# Tuning a minibinder against a DUF4262 protein

The target is a DUF4262 domain-containing protein from Gammaproteobacteria.

Target sequence: MELKIFENGIQSHNQVIHRALLKNGLYVMHEKGYSYTVGMKNIGSPDLILFGQSSEIADEMFQVIFQAVQMGLLVLDQVKSIDHIFEPQPQLKHFSDMEKRRHFFAARTYYGSWDFNVLNVSMDFH

Starting minibinder: DKRLKLAFNLGGIRYIASKKDGIYYVETSKETKILKTFEELRDYILSLIAEAKRNNPPSPELERNVAHAENVIWIFEQGFIK

This is the structural model for those sequences.
């Protein structure tokens, strides 16, 4: 029976995330209607979720934010908006624990628990 | 179109940097500088940094603003935008 093949496929996806995080420090997960980060906890930051934007925008935005946090230019849990890095300025909003548990499955798998903080980032293009 | 634009502040001026079809743009409220290559973008932003350092005394704010501008150069160098 092919049950081991399906389990190996799941394990292979987890291994892709682990390799990206070891190599780049950040993984961006793309779902239908939203994207989110995995790995920001490793640099002492909340992870982020972005709704209603393309995967390309999410990739770009999250990579730029990650770099700024890594360089000490931005501390996400101390601001309501990201004032100096983008135009227009993204806003940061609370993201409840219930909503985190409905969305951040790959992050939960990587960290091994729900013990990580998250924020909702939004950008209103004109 | 929906495109990410990066921002930095130097000498009391807000600059907005972007890329479209391999061409780089650095905008202020008054003007847009068009730069055909990454090297032109880098050299231009470095000249803005040098100007800001010449015209302003050293300060933690200046250092942070310079670090932001240098980070914009690095982000475009890595190809993270478009």
């Amino acid at each position: 029976m092919e049950l081991k093949i399906f389990e190996n496929g799941i394990q292979s996806h987890n291994q892709v995330i682990h390799r990206a995080l070891l190599k780049n420090g950040l993984y961006v997960m793309h779902e239908k209607g939203y994207s989110y980060t995995v790995g920001m906890k490793n640099i002492g930051s909340p992870d982020l979720i972005l709704f209603g934007q393309s995967s390309e925008i999410a990739d770009e935005m999250f990579q730029v934010i990650f770099q700024a946090v890594q360089m000490g230019l931005l501390v996400l849990d101390q601001v309501k908006s990201i004032d100096h890095i983008f135009e227009p300025q993204p806003q940061l909003k609370h993201f409840s624990d219930m909503e985190k548990r409905r969305h951040f499955f790959a992050a939960r798998t990587y960290y091994g628990s729900w013990d990580f903080n998250v924020l909702n980032v939004s950008m209103d293009f004109h | 179109d929906k495109r990410l634009k990066l921002a930095f502040n130097l000498g009391g001026i807000r600059y907005i940097a972007s890329k479209k079809d391999g061409i780089y743009y650095v905008e202020t409220s008054k003007e847009t500088k068009i730069l055909k290559t990454f090297e032109e973008l880098r050299d231009y932003i470095l000249s803005l940094i040098a100007e800001a350092k010449r015209n302003n005394p050293p300060s933690p704010e200046l250092e942070r603003n310079v670090a932001h501008a240098e980070n914009v150069i690095w982000i475009f160098e890595q190809g993270f935008i478009k």

All the structures and binding effects described here are computed, and none has been measured.

## The N-terminal loop and the second strand

The first step, L4M in the binder's N-terminal loop, is expected to reduce affinity. Leucine nestles among target residues E60, M61, F86 and M123, while methionine keeps all of these except M123. A branched side chain may fill this largely hydrophobic patch better than a flexible, linear one.

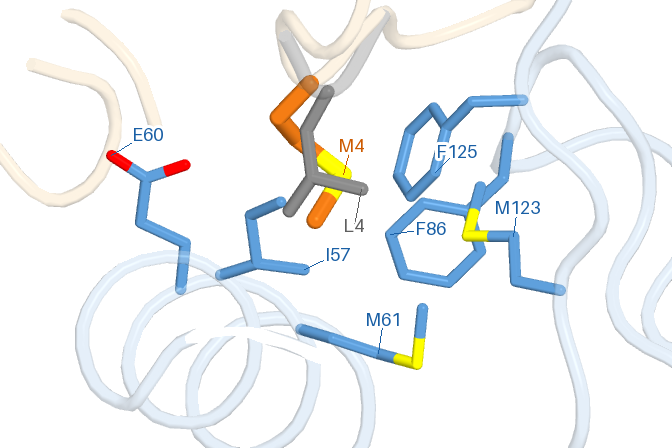
L4M near target M61, F86 and M123, with the old side chain in gray, the new one in orange and target residues in blue. Only one of the repeated predictions is pictured each time, with dashes for its possible hydrogen bonds; the description keeps to bonds found in a majority of the models.

With R14N, on the binder's second strand, predicted affinity decreases sharply. Arginine donates hydrogen bonds to the backbone of target D83 and F86 and forms a salt bridge with E87. Asparagine is neutral and probably too short to take over, and the variant cannot be placed reliably on the target.

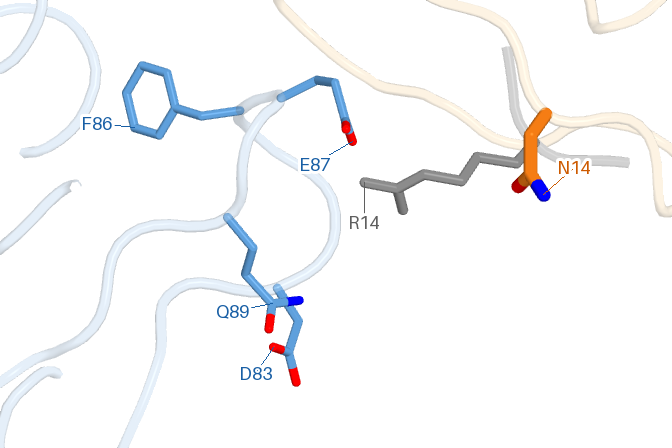
R14N with target D83, F86 and E87.

R14L also brings a large drop in predicted affinity. Leucine's side chain can supply neither the hydrogen bonds nor the charge that pairs with target E87, and the binding mode is again uncertain.

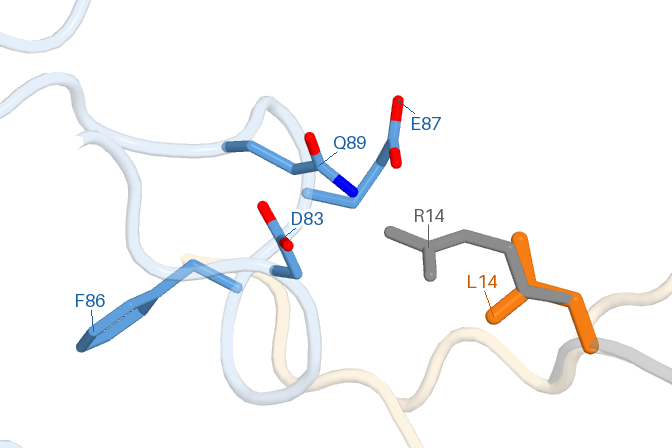
R14L laid onto the earlier design's pose, near target D83, F86 and E87.

## The second helix and the first strand

H68N, in the binder's second helix, is expected to enhance affinity. Histidine rests against target L73, H84 and I85, whereas asparagine hydrogen-bonds to the backbone of H84. Nearby, binder N71 gains a hydrogen bond to target Q67. These polar links seem to outweigh the lost packing, and H68N joins the baseline.

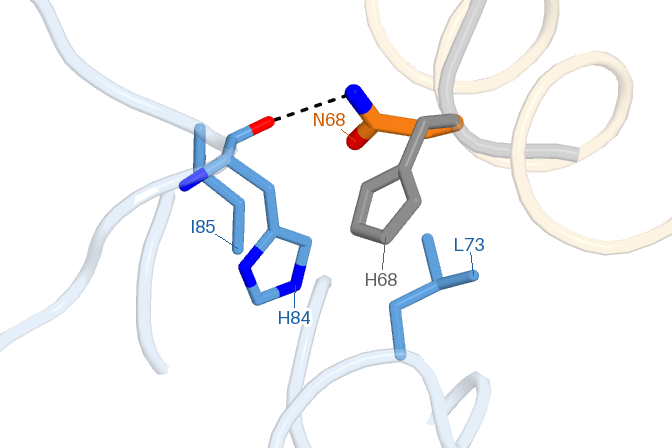
H68N beside target L73, H84 and I85.

Predicted affinity falls steeply with F8Q, on the binder's first strand. Phenylalanine only grazes target H84, yet glutamine leaves no dependable model of the complex. So light a contact doesn't explain the loss; the ring may instead support the binder's own fold.

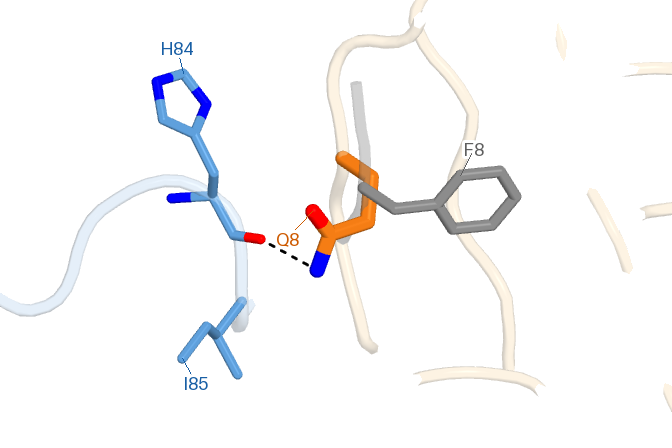
F8Q near target H84 and I85.

## Around target F125 and the D83–E87 loop

K2M, near the binder's N-terminus, is expected to reduce affinity greatly. Both lysine and methionine lean on target F125, so the local packing offers little explanation. The mutation does remove a positive charge, and the hydrogen bond from binder N71 to target Q67 disappears, either of which might contribute.

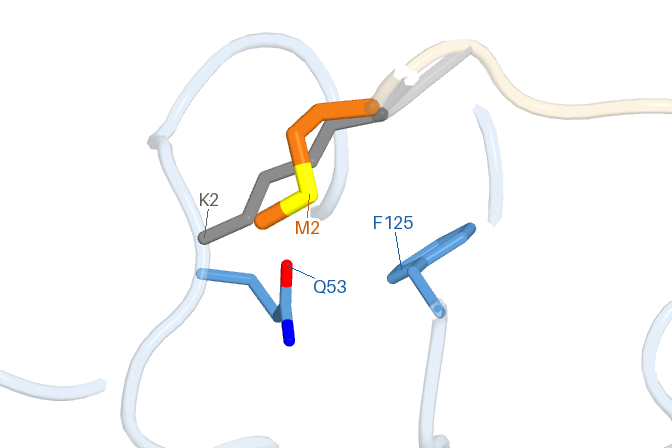
K2M with target Q53 and F125.

On the binder's second strand, I16K lowers predicted affinity. Lysine might seem a natural partner for target E87, but it simply lies against it as isoleucine does, without a salt bridge. Binder R14 also loses its hydrogen bonds to the target backbone, suggesting that another positive charge nearby unsettles the arginine.

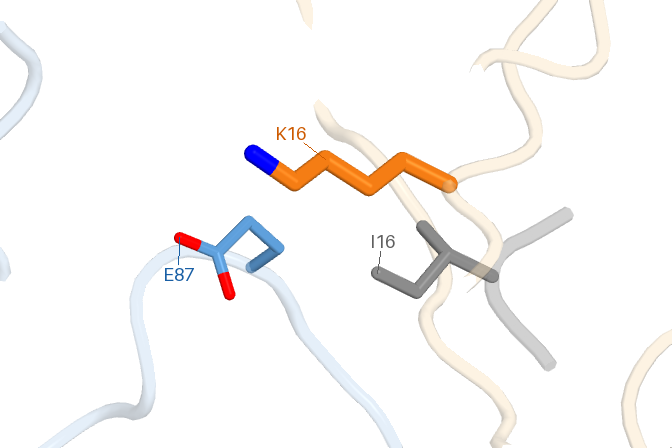
I16K next to target E87.

A7I, on the binder's first strand, leaves predicted affinity essentially unchanged. The main-chain hydrogen bond with target I85 survives, and the larger side chain trades contact with target F86 for H84, I85 and E87. Any benefit may be offset by binder R14 losing its bond to the F86 backbone. The baseline keeps alanine.

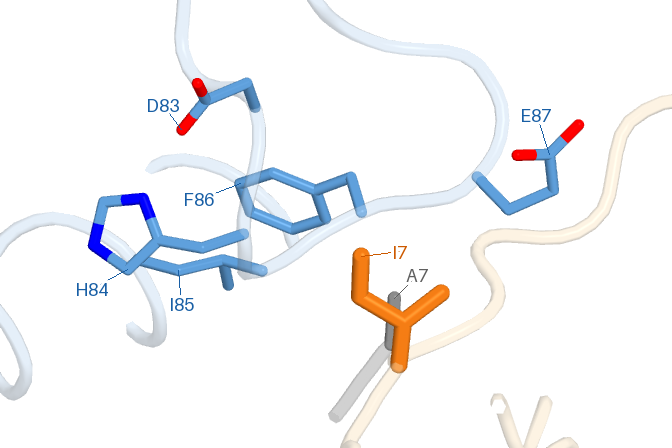
A7I alongside target H84, I85, F86 and E87.

R14I is expected to weaken binding severely. Isoleucine generally suits a strand, but it has nothing to offer the backbone carbonyls and E87 carboxylate that arginine engages on the target. No convincing bound arrangement emerges.

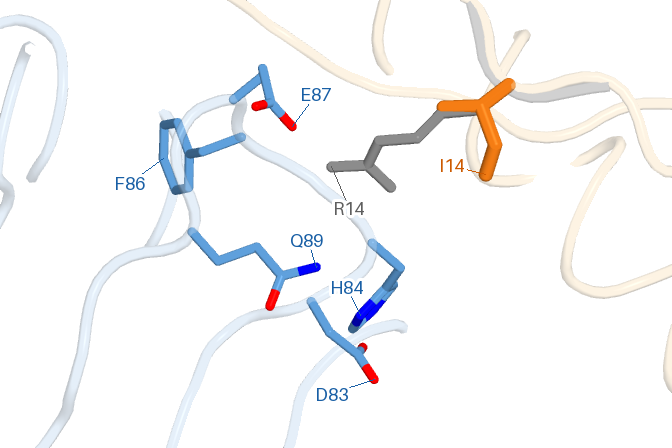
R14I laid onto the earlier design's pose, near target D83, F86 and E87.

With R14S, predicted affinity again decreases by a wide margin. Serine makes no lasting contact with the target, and binder L4, L6 and A7 each lose some packing, although F80 gains some. Polarity alone appears insufficient here without arginine's reach and charge.

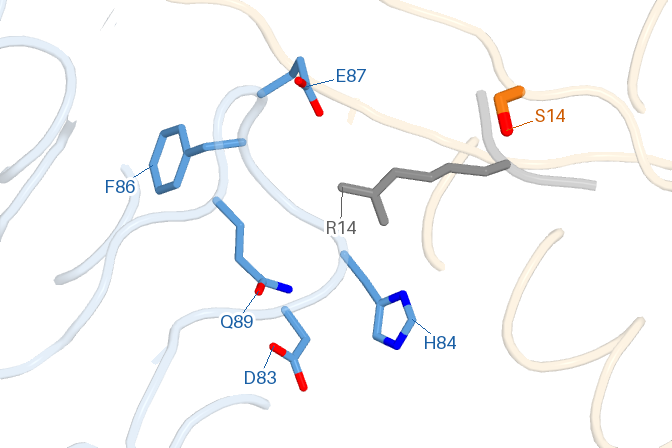
R14S with target D83, F86 and E87.

Back in the binder's N-terminal loop, L4H cuts predicted affinity heavily. Leucine's fit against target E60, M61, F86 and M123 gives way to a complex with no well-defined geometry. A rigid, polar ring probably suits this greasy patch even less than methionine does.

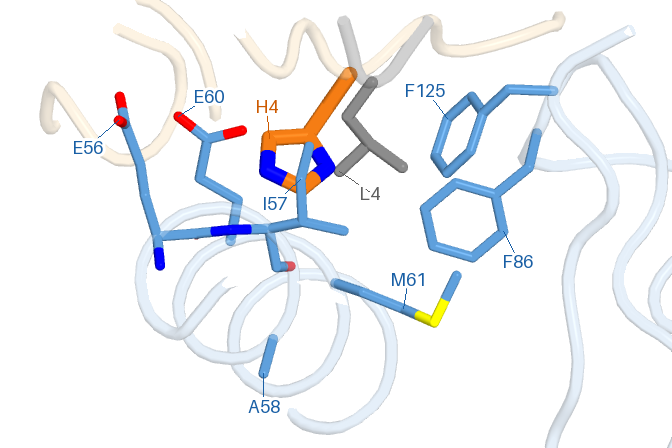
L4H laid onto the earlier design's pose, among target E60, M61 and F86.

A7G is expected to reduce affinity. Glycine preserves the main-chain bond with target I85 but lacks the methyl group, and the contact with target F86 goes. Binder R14 and N71 also lose their hydrogen bonds to target D83 and Q67, respectively. Since isoleucine is tolerated here, the likely problem is a looser strand.

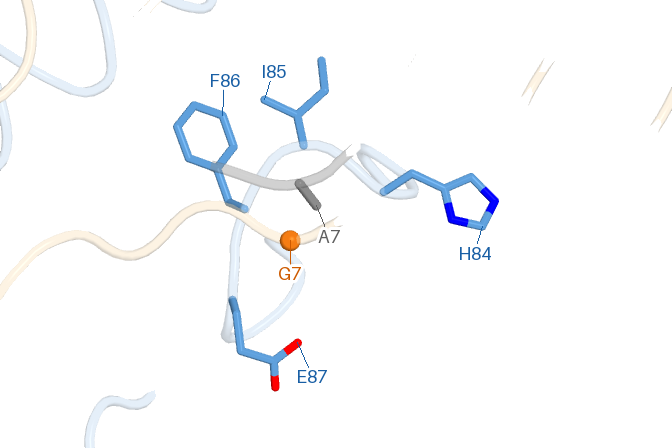
A7G beside target I85 and F86.

## The binder's two ends and the target helix

I81P, in the binder's C-terminal loop, produces a large decrease in predicted affinity. Proline still touches target E60, as isoleucine does, but binder L6 parts from target V64 and binder N71 loses its bond to Q67. Proline's constrained backbone may alter how the binder settles along the target helix.

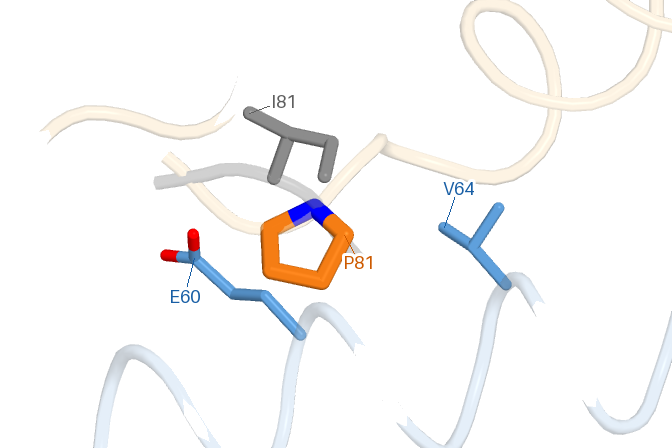
I81P with target E60 and V64.

At the other end of the binder, R3F is expected to reduce affinity substantially. Arginine and phenylalanine both merely brush target I57 and F125, so direct contacts don't account for this. The effect may be indirect, as binder L4, A7 and N71 lose their respective interactions with target M123, F86 and Q67.

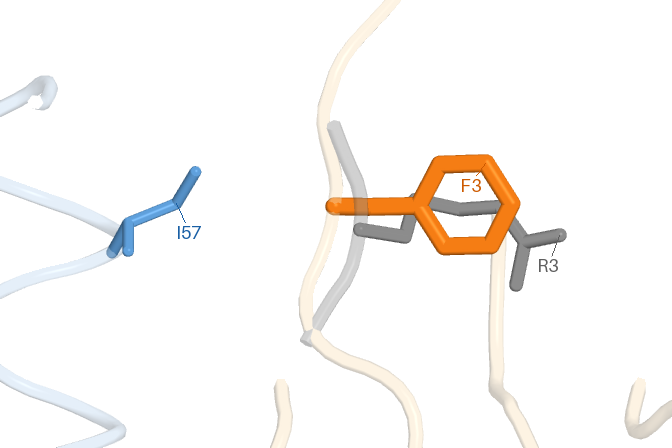
R3F near target I57.

Predicted affinity decreases with I81H. Histidine makes only glancing contact with target E60, where isoleucine sits snugly, and the backbone of binder K82 loses its hydrogen bond to that glutamate. Binder F80 picks up contact with E60, apparently too little to compensate. Isoleucine may help hold the tail in position.

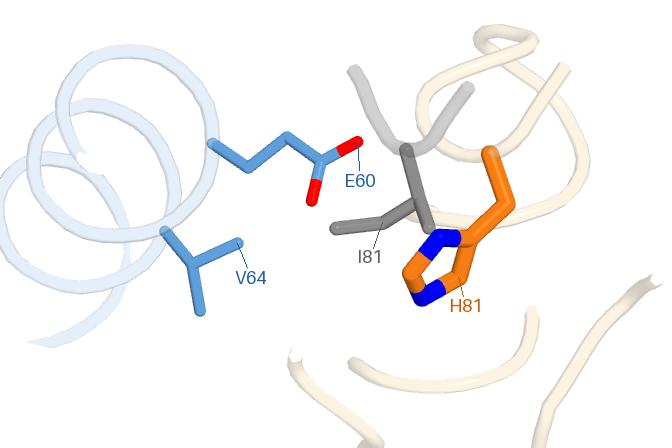
I81H with target E60 and V64.

F80D, in the same binder loop, sends predicted affinity far below the baseline. Phenylalanine lies against target Q63, while the aspartate variant has no trustworthy docked structure. Replacing a broad ring with a small charged group plausibly removes packing and makes the position costly to bury.

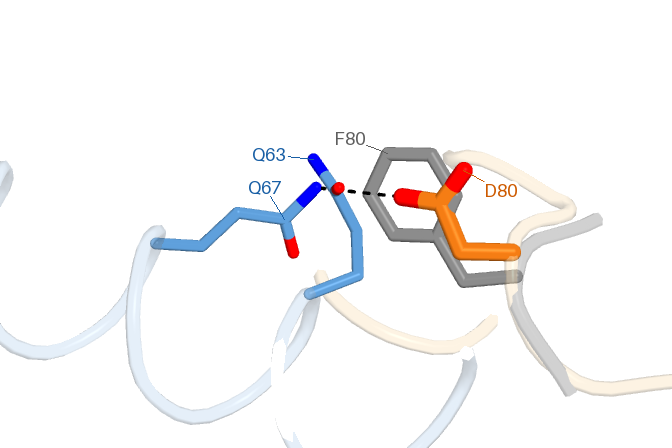
F80D beside target Q63 and Q67.

K82R, at the binder's C-terminus, makes no appreciable difference to predicted affinity. Arginine retains the backbone hydrogen bond to target E60, adds a salt bridge to it and reaches target E56. Ion pairs at a mobile chain end often gain little against competing water, which may apply here. Lysine stays.

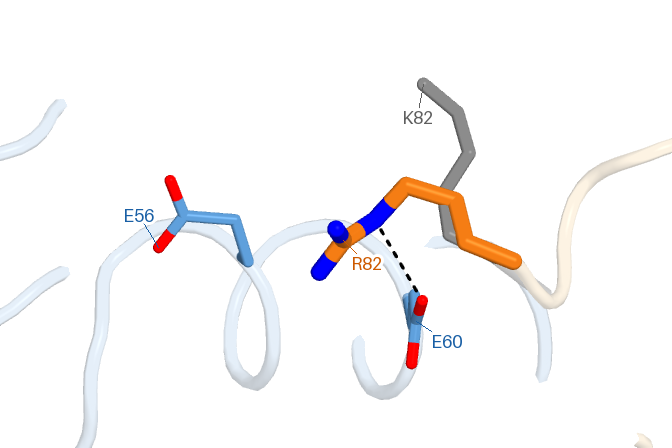
K82R with target E56 and E60.

## Where the helices meet

W74F, in the binder's second helix, is expected to enhance affinity greatly. Both rings press against target Q67, so the contacts alone don't reveal why. The smaller, wholly nonpolar phenylalanine may fit more comfortably between the helices. The baseline now carries H68N and W74F.

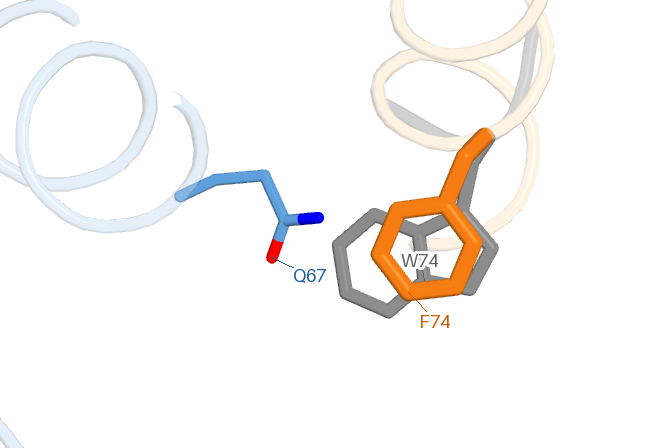
W74F next to target Q67.

With N71F, one helical turn away, predicted affinity increases. Asparagine hydrogen-bonds to target Q67 and touches L73; phenylalanine gives up that bond and spreads across target V64, Q67, A68, M71, L73 and I85. Binder F74 and I75 also gain packing, while L6 and A7 lose some. Covering this mostly hydrophobic surface seems worth the trade, and N71F is kept.

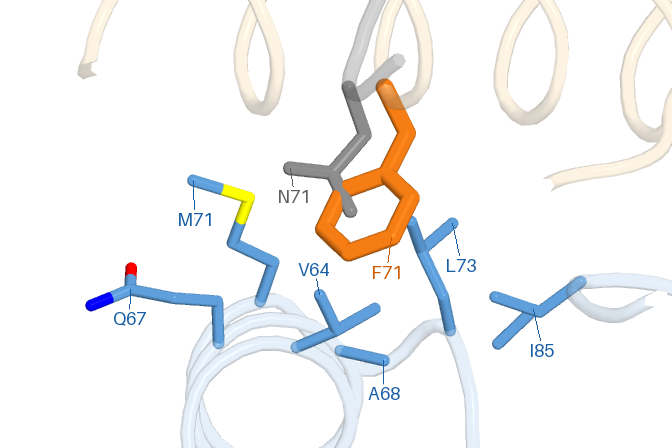
N71F among target V64, Q67, A68, M71, L73 and I85.

## The interface as a whole

The best design combines H68N, N71F and W74F, and its predicted affinity is far above that of the starting binder.

Final sequence: DKRLKLAFNLGGIRYIASKKDGIYYVETSKETKILKTFEELRDYILSLIAEAKRNNPPSPELERNVANAEFVIFIFEQGFIK

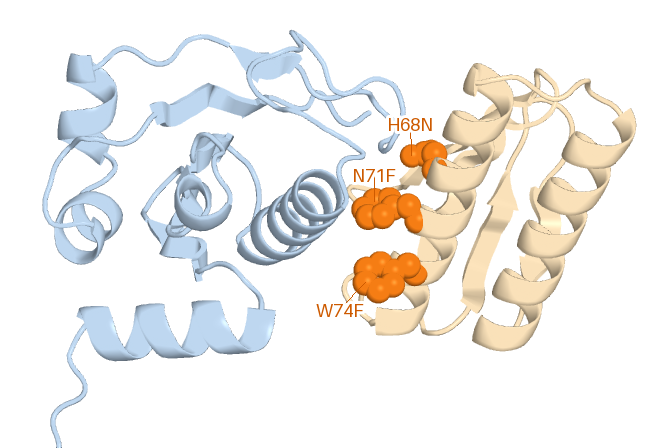
The final complex, with the target in pale blue, the binder in pale orange and the side chains that differ from the start as orange spheres.

Along the target's D83–E87 loop, the predictions favor well-placed polar groups. Binder R14 supplies a long, positive side chain that asparagine, serine, leucine and isoleucine all fail to replace. A short amide at binder position 68 bonds to the backbone of target H84, and the main chain of binder K5 and A7 pairs with target E87 and I85.

Against the target helix, they favor hydrophobic side chains of the right shape: phenylalanine at binder positions 71, 74 and 80, leucine at 4 and isoleucine at 81. They also favor keeping binder K2, R3 and F8, which appear to matter more than their modest contacts suggest.

The binder mutations they argue against include glycine at 7, lysine at 16, methionine or histidine at 4, aspartate at 80, and proline or histidine at 81. Extra contacts alone, as in A7I and K82R, need not raise predicted affinity.